Side-chain swaps in a minibinder against a YtkA-like domain-containing protein

The target is a YtkA-like domain-containing protein from Hydrogenothermaceae, and the sequence used here may represent a single domain of it. The site is a surface of strands and adjoining loops, rich in methionine and proline.

Target sequence: MKKLYFLMVFIAGFLAFSCTSKEGFKKELSEGDIKVVITSDQPPHVGINKWKLKIYQNGQTVTDAVVKINGYMPPMPGMPEMSFDYPVKKAGDYYQSDVNLSMGGTWQITITVEKGGKTHKLKFGFNL

Starting sequence of the 64-residue minibinder: PPQMRLSERQLRAVANYLARELRAHPRSEDIRASIRFFYEQYREQMIEKGLDDVLRIFERLLRQ

Structure prediction before any mutation:
Amino acid sequence: MKKLYFLMVFIAGFLAFSCTSKEGFKKELSEGDIKVVITSDQPPHVGINKWKLKIYQNGQTVTDAVVKINGYMPPMPGMPEMSFDYPVKKAGDYYQSDVNLSMGGTWQITITVEKGGKTHKLKFGFNL
Amino acid sequence: PPQMRLSERQLRAVANYLARELRAHPRSEDIRASIRFFYEQYREQMIEKGLDDVLRIFERLLRQ
């Protein structure tokens, strides 16, 4: 029973990149001792995407980092590459951003976390 | 902060790309959503840059 839940959660996250039981969205990224957990009430979509980012370092909540979000659309036939920087605001123990996904296509997201003189880049992608 | 700025070449390329996509997939709601949202986000930049041809492309696409 418990192993079945683990497998189903893993498969659902792999296939749809959507929430496990709702229309929401959760993405976990790690680089070095930094972990970023992104949540939203909707999967990535064309439009304004409201993302919450919780950041951890060695299991402890991070609220003193500089956080940046970049969205990148690689070039396609007849269309050049495009790159977008999204403002990120601190909101208590998390960060938030209105990520403007301006059109359908391939998106590559880079989260940059600057803390303690170190820079961490965490990446993921999706097609809209 | 203001919406990321696109070049005249990028704006023209997106307009032509979305026109081709809609022609190939005339019933696609995803393509129509891209047309509407991109135009809403970038119409002021198109006006500022005097891109009348690009504006006419989007106006035509939005009527379809």
């Amino acid at each position: 029973m418990k192993k079945l839940y683990f497998l189903m959660v893993f498969i659902a996250g792999f296939l749809a990149f959507s929430c496990t039981s709702k229309e929401g969205f959760k993405k976990e990224l790690s680089e070095g001792d930094i972990k970023v957990v992104i949540t939203s009430d909707q999967p990535p979509h064309v439009g304004i995407n409201k993302w919450k980012l919780k950041i951890y370092q060695n299991g402890q909540t991070v609220t003193d980092a500089v956080v940046k979000i970049n969205g990148y659309m690689p070039p396609m036939p007849g269309m050049p590459e495009m790159s977008f920087d999204y403002p990120v605001k601190k909101a208590g123990d998390y960060y938030q951003s209105d990520v403007n996904l301006s059109m359908g296509g391939t998106w590559q997201i880079t989260i940059t976390v600057e803390k303690g003189g170190k820079t961490h880049k965490l990446k993921f992608g999706f097609n809209l | 902060p203001p919406q990321m700025r696109l070049s005249e070449r990028q704006l023209r390329a997106v307009a032509n790309y979305l026109a081709r996509e809609l022609r190939a997939h005339p019933r696609s709601e995803d393509i129509r959503a891209s047309i509407r949202f991109f135009y809403e986000q970038y119409r002021e930049q198109m006006i500022e840059k005097g891109l009348d041809d690009v504006l006419r492309i989007f106006e035509r696409l939005l009527r379809q």

In the starting complex, binder loop residues Met4 and Leu6 lie against target Phe84. In the binder's first helix, Gln10, Ala13, Val14 and Tyr17 cover the target's Met76, Met79, Pro80, Met82 and Met103. In its second helix, Ser34, Phe37, Phe38 and Gln41 meet the target segment from Asn100 to Gly104.

All complexes described here are computed models, and the binding outcomes are predictions drawn from them rather than measurements. Each candidate carries one or more swaps in the binder and is compared with the parent sequence, meaning the best design up to that point.

Candidate 1. V14M + F38L sharply decreases predicted affinity. In the parent sequence, Val14 sits among target Met79, Met82 and Met103, while Phe38 rests against target Ser102 and Met103. The candidate cannot be placed reliably on the target. A longer side chain at 14 and a smaller one at 38 may both disturb the fit around target Met103, but their effects cannot be separated.

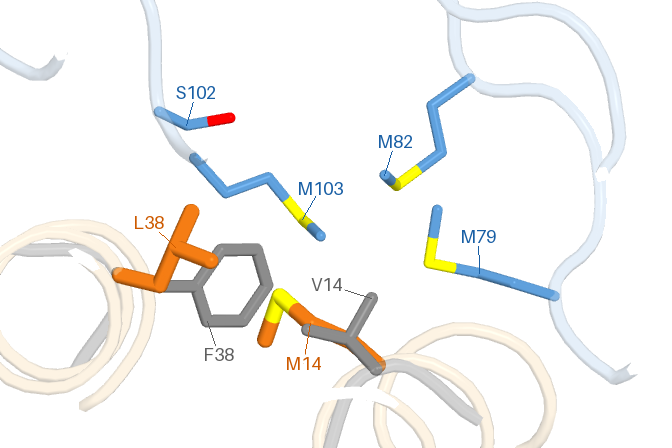
V14M + F38L overlaid on the parent's pose, with old side chains in gray, new ones in orange, and target Met79, Met82, Ser102 and Met103 in blue. In every panel, a dashed line is a polar contact in that particular model; the text follows the consensus of the predictions, so the two can differ.

Candidate 2. With A13K, the design is predicted to bind far more weakly. Ala13, in the binder's first helix, sets its methyl group against target Pro80, and no dependable pose emerges once lysine replaces it. A long, charged side chain probably suits this close, nonpolar contact poorly.

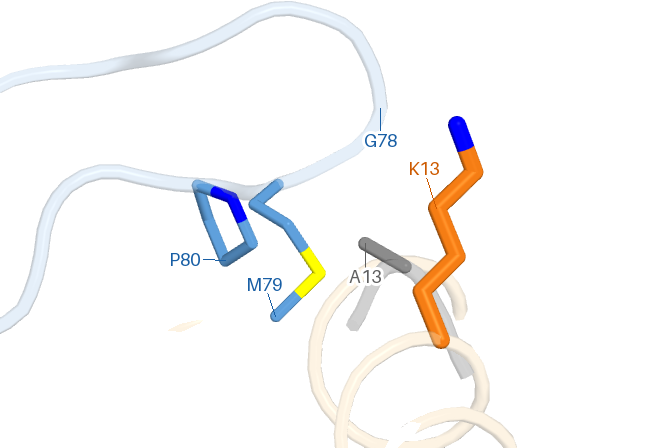
A13K beside target Gly78, Met79 and Pro80.

Candidate 3. The Y17V candidate is expected to be a much weaker binder. The ring of binder Tyr17 reaches from the first helix to target Met76, Met79 and Met103, whose flexible, sulfur-containing side chains are good partners for an aromatic face. Valine is probably too short to span this cluster, although the candidate's placement is too uncertain to show its contacts.

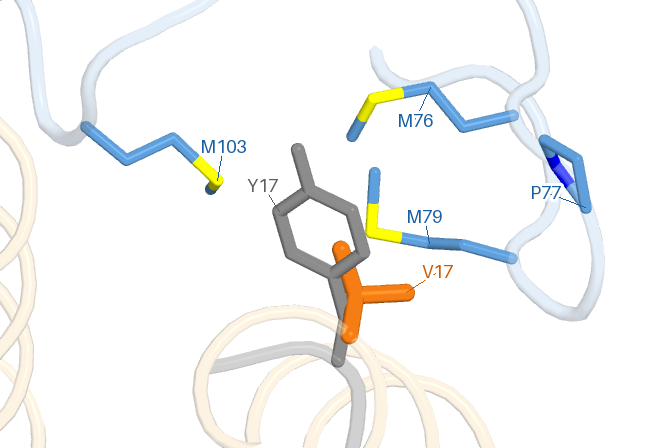
Y17V with target Met76, Pro77, Met79 and Met103.

Candidate 4. F37E brings a large decrease in predicted affinity. Phe37, in the binder's second helix, bridges two target segments, Val46 to Ile48 and Asn100 to Ser102. Glutamate reaches only target Val46 and Gly47. Elsewhere, binder Leu6 loses target Phe84, while binder Met4 gains target Ser83. A likely cost is that the carboxylate gives up water at a patch with no positive charge to compensate.

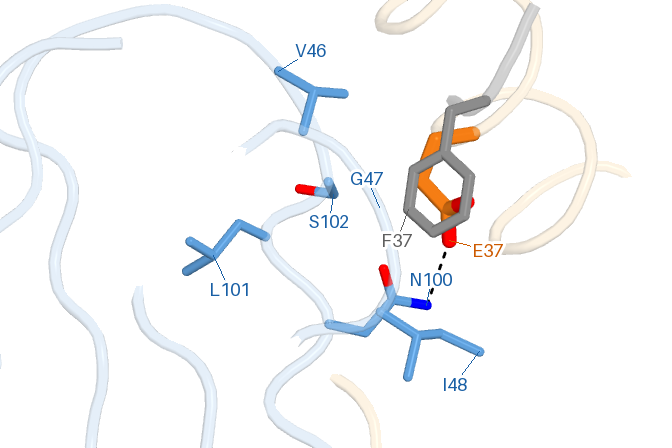
F37E with target Val46 to Ile48 and Asn100 to Ser102.

Candidate 5. The F37L design is predicted to bind much more weakly. The contacts of binder Phe37 with both target segments give way to a complex with no well-defined arrangement. Since leucine is uncharged and nonpolar, hydrophobicity alone appears insufficient here, and side-chain shape may also matter.

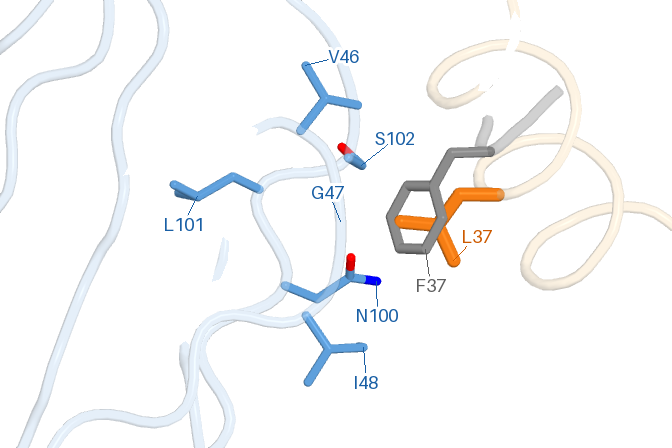
F37L near target Val46, Gly47, Ile48, Asn100, Leu101 and Ser102.

Candidate 6. With V14W + Q41T, predicted affinity decreases steeply. Binder Val14 is nestled among target methionines, and Gln41, in the binder's second helix, hydrogen-bonds to target Asn100. The model offers no trustworthy placement for the candidate. The bulky indole could plausibly overfill the space that valine occupies, but this pair does not isolate either swap.

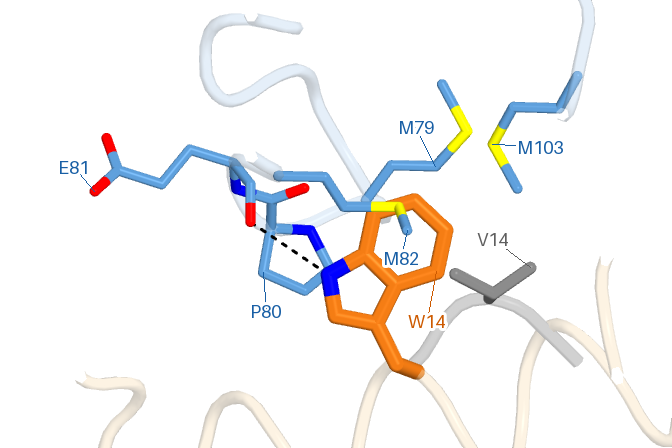
V14W among target Met79, Pro80, Glu81, Met82 and Met103.

Candidate 7. L6V is expected to make a far weaker binder. From the loop before the first helix, binder Leu6 contacts target strand residues Met82 and Phe84. The valine candidate has no reliable docking position. Valine remains nonpolar but is one carbon shorter, which suggests that reach matters at this position.

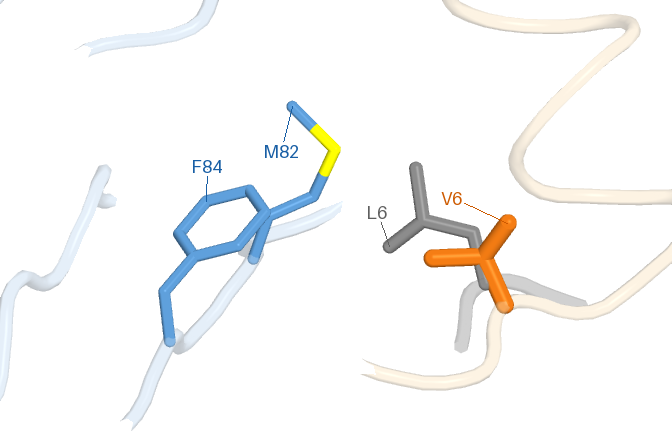
L6V overlaid on the parent's pose, beside target Met82 and Phe84.

Candidate 8. P1N + Y42F increases predicted affinity, and this candidate replaces the starting design as the parent sequence. Binder residue 1 makes no persistent target contact in either form. Tyr42, in the binder's second helix, only grazes target Phe84 and Ser102, whereas Phe42 settles against that serine. Binder Met4 also gains target Asn100. Removing the hydroxyl may let the ring sit more snugly, though a contribution from P1N cannot be excluded.

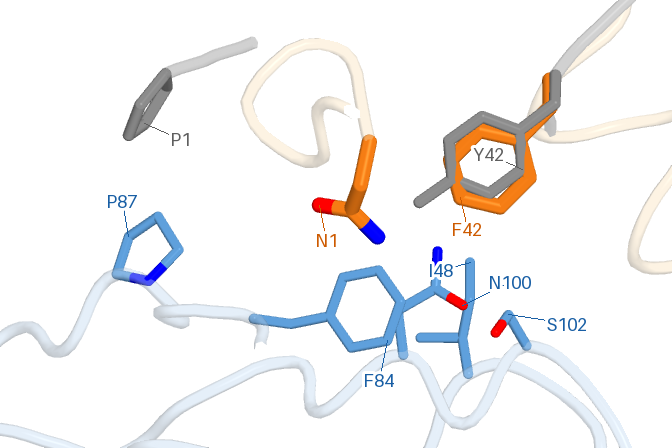
P1N + Y42F with target Ile48, Phe84, Pro87, Asn100 and Ser102.

Candidate 9. The design carrying N1D + Y17R is predicted to bind far more weakly. Binder Asn1 has no stable partner, while binder Tyr17 lies against target Met76, Met79 and Met103. The new complex is too uncertain to interpret. Arginine has ample length but brings a charge to a nonpolar cluster, making it the likelier cause, although the swaps are not separated.

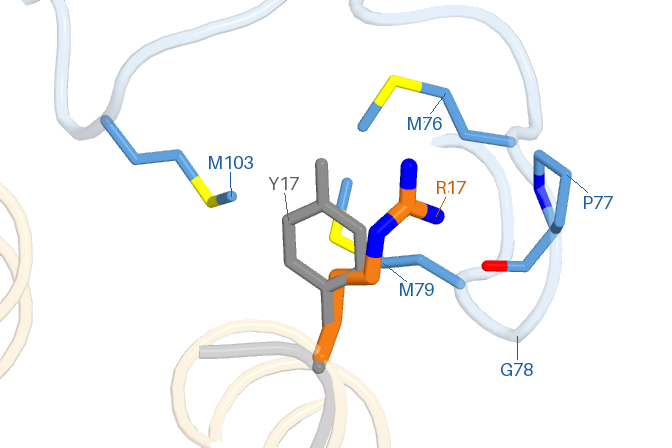
Y17R overlaid on the parent's pose, with target Met76 to Met79 and Met103.

Candidate 10. For Y17L + Q41N, the decrease in predicted affinity is large, and no credible pose is found. Leucine removes the aromatic face that binder Tyr17 presents to the target methionines. Asparagine keeps the amide with which binder Gln41 bonds to target Asn100, but shortens its reach. Either change could be responsible.

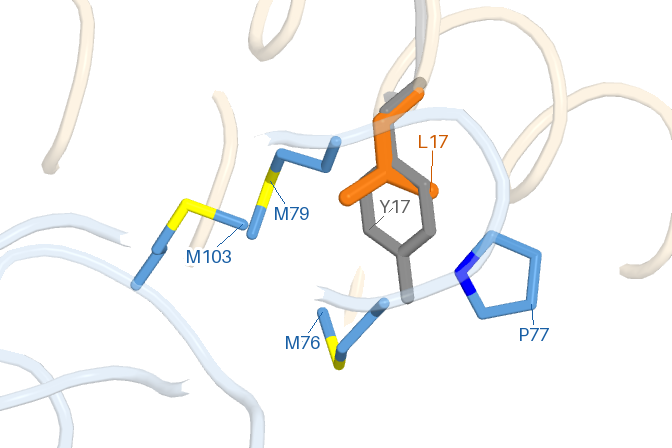
Y17L overlaid on the parent's pose, near target Met76, Pro77, Met79 and Met103.

Candidate 11. The R63A candidate is expected to be a weaker binder. Position 63 lies in the binder's third helix, where neither arginine nor alanine consistently touches the target. At the interface, binder Gln10 loses target Met82 and binder Phe38 loses target Ser102. The effect is presumably indirect, and the contacts do not explain how it arises.

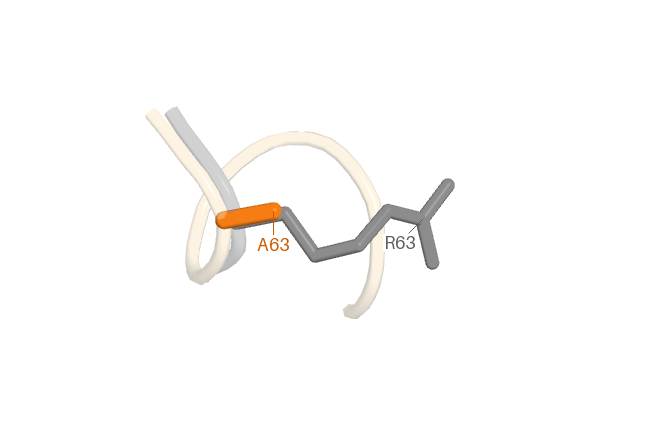
R63A, with no target residue near enough to be drawn.

Candidate 12. With Q41T, the design is predicted to bind more tightly and becomes the parent sequence. Threonine keeps the hydrogen bond to target Asn100 using a shorter side chain. Binder Phe38 gains a backbone-to-backbone hydrogen bond with target Ser102, while binder Gln3 and Gln10 gain packing against target Asp85 and Pro80, respectively. The compact threonine may let the second helix approach more closely. The packing contacts lost in candidate 11 are lost here too, so they alone are unlikely to explain that result.

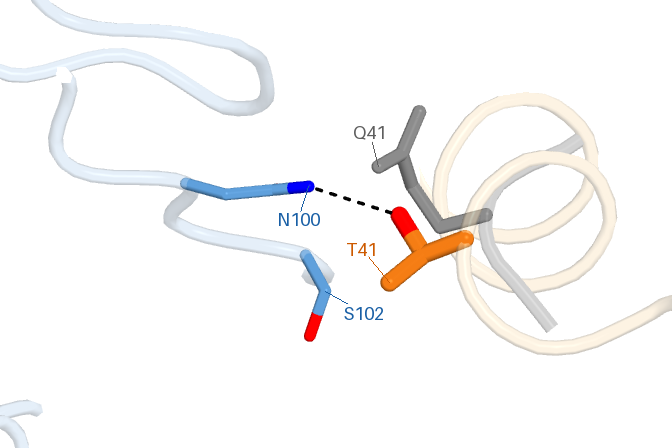
Q41T beside target Asn100 and Ser102.

Candidate 13. Q3G + D30V increases predicted affinity, and both swaps are carried forward. In the binder loop, Gly3 gives up glutamine's packing against target Asp85 but keeps the hydrogen bond between their backbones. In the binder's second helix, Asp30 has no lasting contact, whereas Val30 brushes target Val46, Gly104 and Leu128. Binder Ala33 gains target Val46, and binder Gln10 regains target Met82. Greater loop freedom, removal of a charge beside a nonpolar patch, or both may account for the gain.

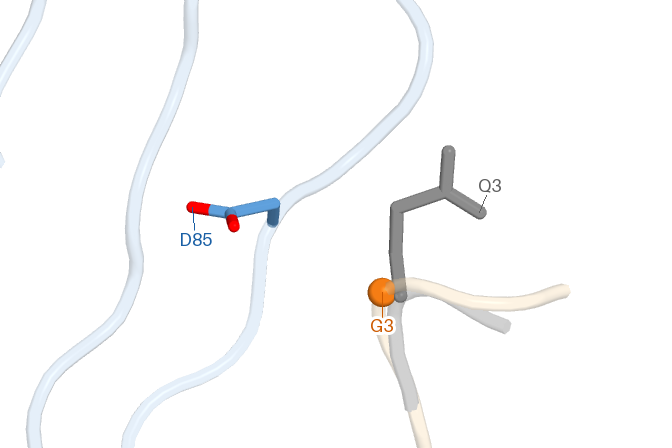
Q3G next to target Asp85.

Candidate 14. N1G + G3H is expected to give a much weaker binder. The light contact of binder Asn1 with target Asp85 and Pro87 disappears, as does the backbone hydrogen bond from binder Gly3 to target Asp85. Neither new residue engages the target steadily, the binder shifts, and its Gln10 loses target Met82. Because glutamine at position 3 also supports the backbone bond, the mere presence of a side chain is unlikely to be the cause.

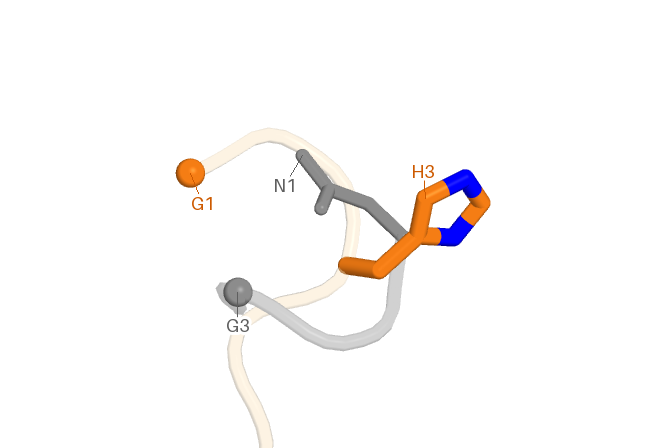
N1G + G3H, with the parent binder overlaid on the new pose and no target residue near enough to be drawn.

Candidate 15. F42L greatly decreases predicted affinity. In the current parent sequence, Phe42 rests against target Phe84, whereas Leu42 finds no consistent partner. Binder Gly3 also loses its bond to target Asp85, and binder Met4 and Gln10 lose target Tyr86 and Pro80, respectively. A new hydrogen bond from binder Arg20 to the backbone of target Pro77 does not compensate. The aromatic contact may therefore help seat the binder's N-terminal loop as well.

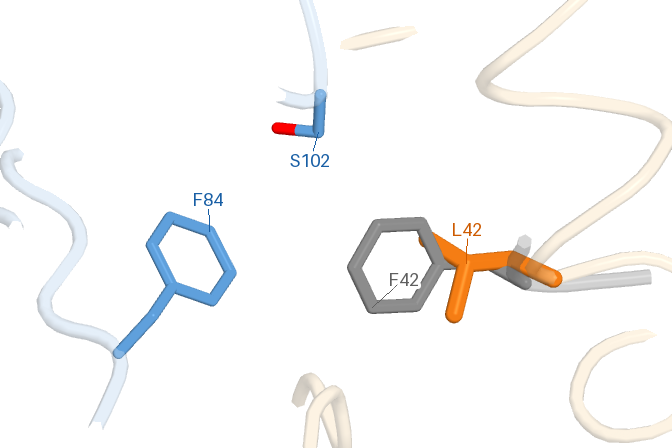
F42L with target Phe84 and Ser102.

Candidate 16. The M4P + F38L design is predicted to bind much more weakly. Binder Met4 contacts target Phe84, Tyr86 and Asn100, while Pro4 lies along target Met82, Ser83 and Phe84. Binder Leu38 keeps target Met103 and adds Ser102, and binder Val14 gains target Pro80. However, the hydrogen bonds to the backbone of target Asp85 and Glu81 vanish, and binder Leu6 loses target Phe84. Proline's rigid ring may redirect the loop, although F38L, also present in candidate 1, may share the blame.

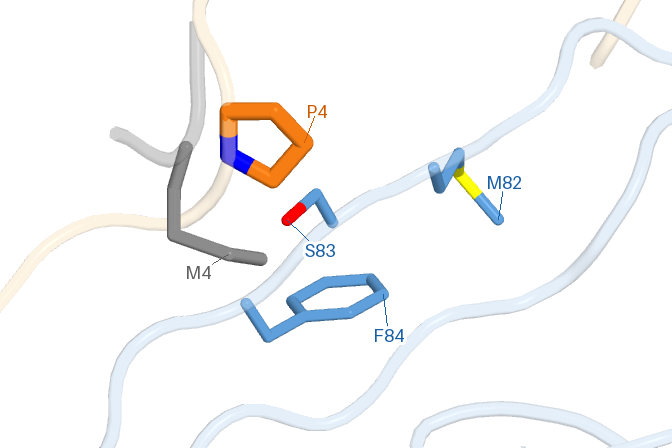
M4P near target Met82, Ser83 and Phe84, with the parent binder overlaid on the new pose.

Candidate 17. With Q10I + T41V, predicted affinity decreases sharply. Binder Gln10 lies against target Pro80 and Met82 and hydrogen-bonds to the backbone of target Glu81, while binder Thr41 only skims target Asn100 in this parent. The candidate's position on the target is unresolved. Neither new side chain can form a hydrogen bond, which may leave polar target groups unsatisfied, but the share of each swap is unknown.

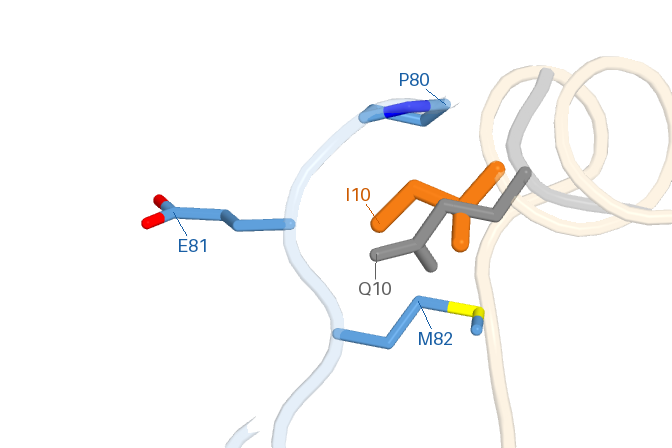
Q10I overlaid on the parent's pose, with target Pro80, Glu81 and Met82.

Candidate 18. The R9L + F42L candidate is expected to be a far weaker binder. Arg9, in the binder's first helix, leans on target Pro80, and binder Phe42 on target Phe84. Neither leucine maintains a target contact, and binder Gln10 loses target Met82. F42L alone causes a large predicted loss in candidate 15, so this result says little about R9L.

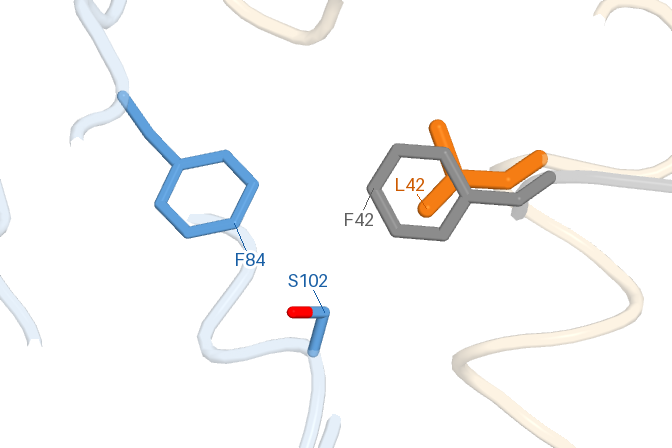
F42L beside target Phe84 and Ser102.

Candidate 19. With F37V, the design is predicted to bind more tightly, and the swap is kept. Binder Phe37 contacts target Gly47, Ile48, Asn100 and Ser102 in the parent sequence. Val37 retains target Gly47 and Ser102, releases Ile48 and Asn100, and adds Val46. A compact, nonpolar, beta-branched side chain may fit this patch in a way that glutamate and leucine do not. Those swaps are made in the starting design, however, so the intervening changes may also contribute to the contrast.

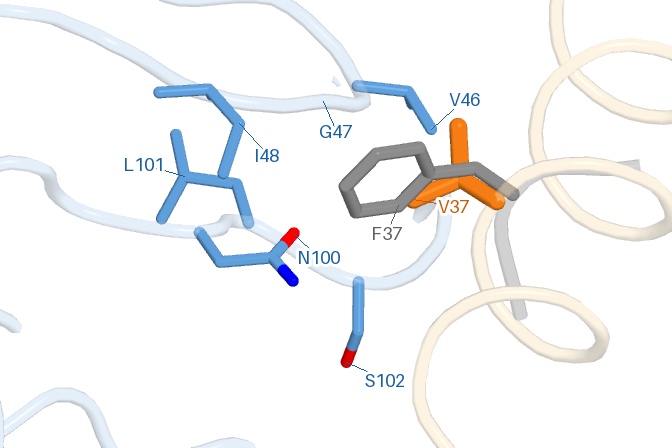
F37V with target Val46 to Ile48 and Asn100 to Ser102.

Candidate 19 is the best design overall. It carries P1N + Q3G + D30V + F37V + Q41T + Y42F and is predicted to bind far more tightly than the starting design, with a confidently modeled interface.

Final sequence: NPGMRLSERQLRAVANYLARELRAHPRSEVIRASIRVFYETFREQMIEKGLDDVLRIFERLLRQ

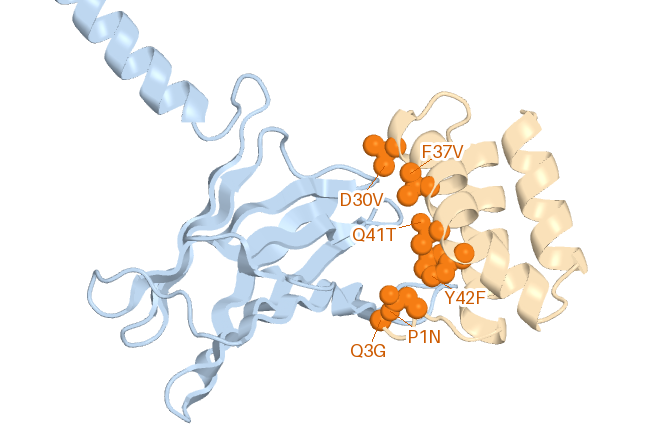
The whole final complex, with the target in pale blue, the binder in pale orange and the side chains that differ from the start as orange spheres.

The predictions favor a binder that covers the target's methionine-rich surface with closely fitted, largely nonpolar side chains. In the first helix, this means a small Ala13 against target Pro80, a compact Val14 among target Met79, Met82 and Met103, and an aromatic Tyr17 extending to target Met76. Around target Phe84, they favor the long nonpolar side chains of binder Met4 and Leu6 and the ring of binder Phe42. In the second helix, Ala33 and Val37 meet target Val46, and Phe38 covers target Met103. The evidence for binder positions 4, 14 and 38 comes from paired swaps, and Ala33 is untested.

Hydrogen bonds, mostly to the target backbone, complete the favored interface. The main chains of binder Gly3 and Phe38 pair with target Asp85 and Ser102. The neutral polar side chains of binder Gln10 and the untested Ser34 reach the backbone of target Glu81 and Gly104, and the short binder Thr41 engages target Asn100. The predictions argue against lysine at binder position 13, glutamate or leucine at 37, a shorter side chain at 6, and loss of the aromatic ring at 17 or 42. They also disfavor changes that pull the binder's N-terminal loop away from its backbone pairing with target Asp85.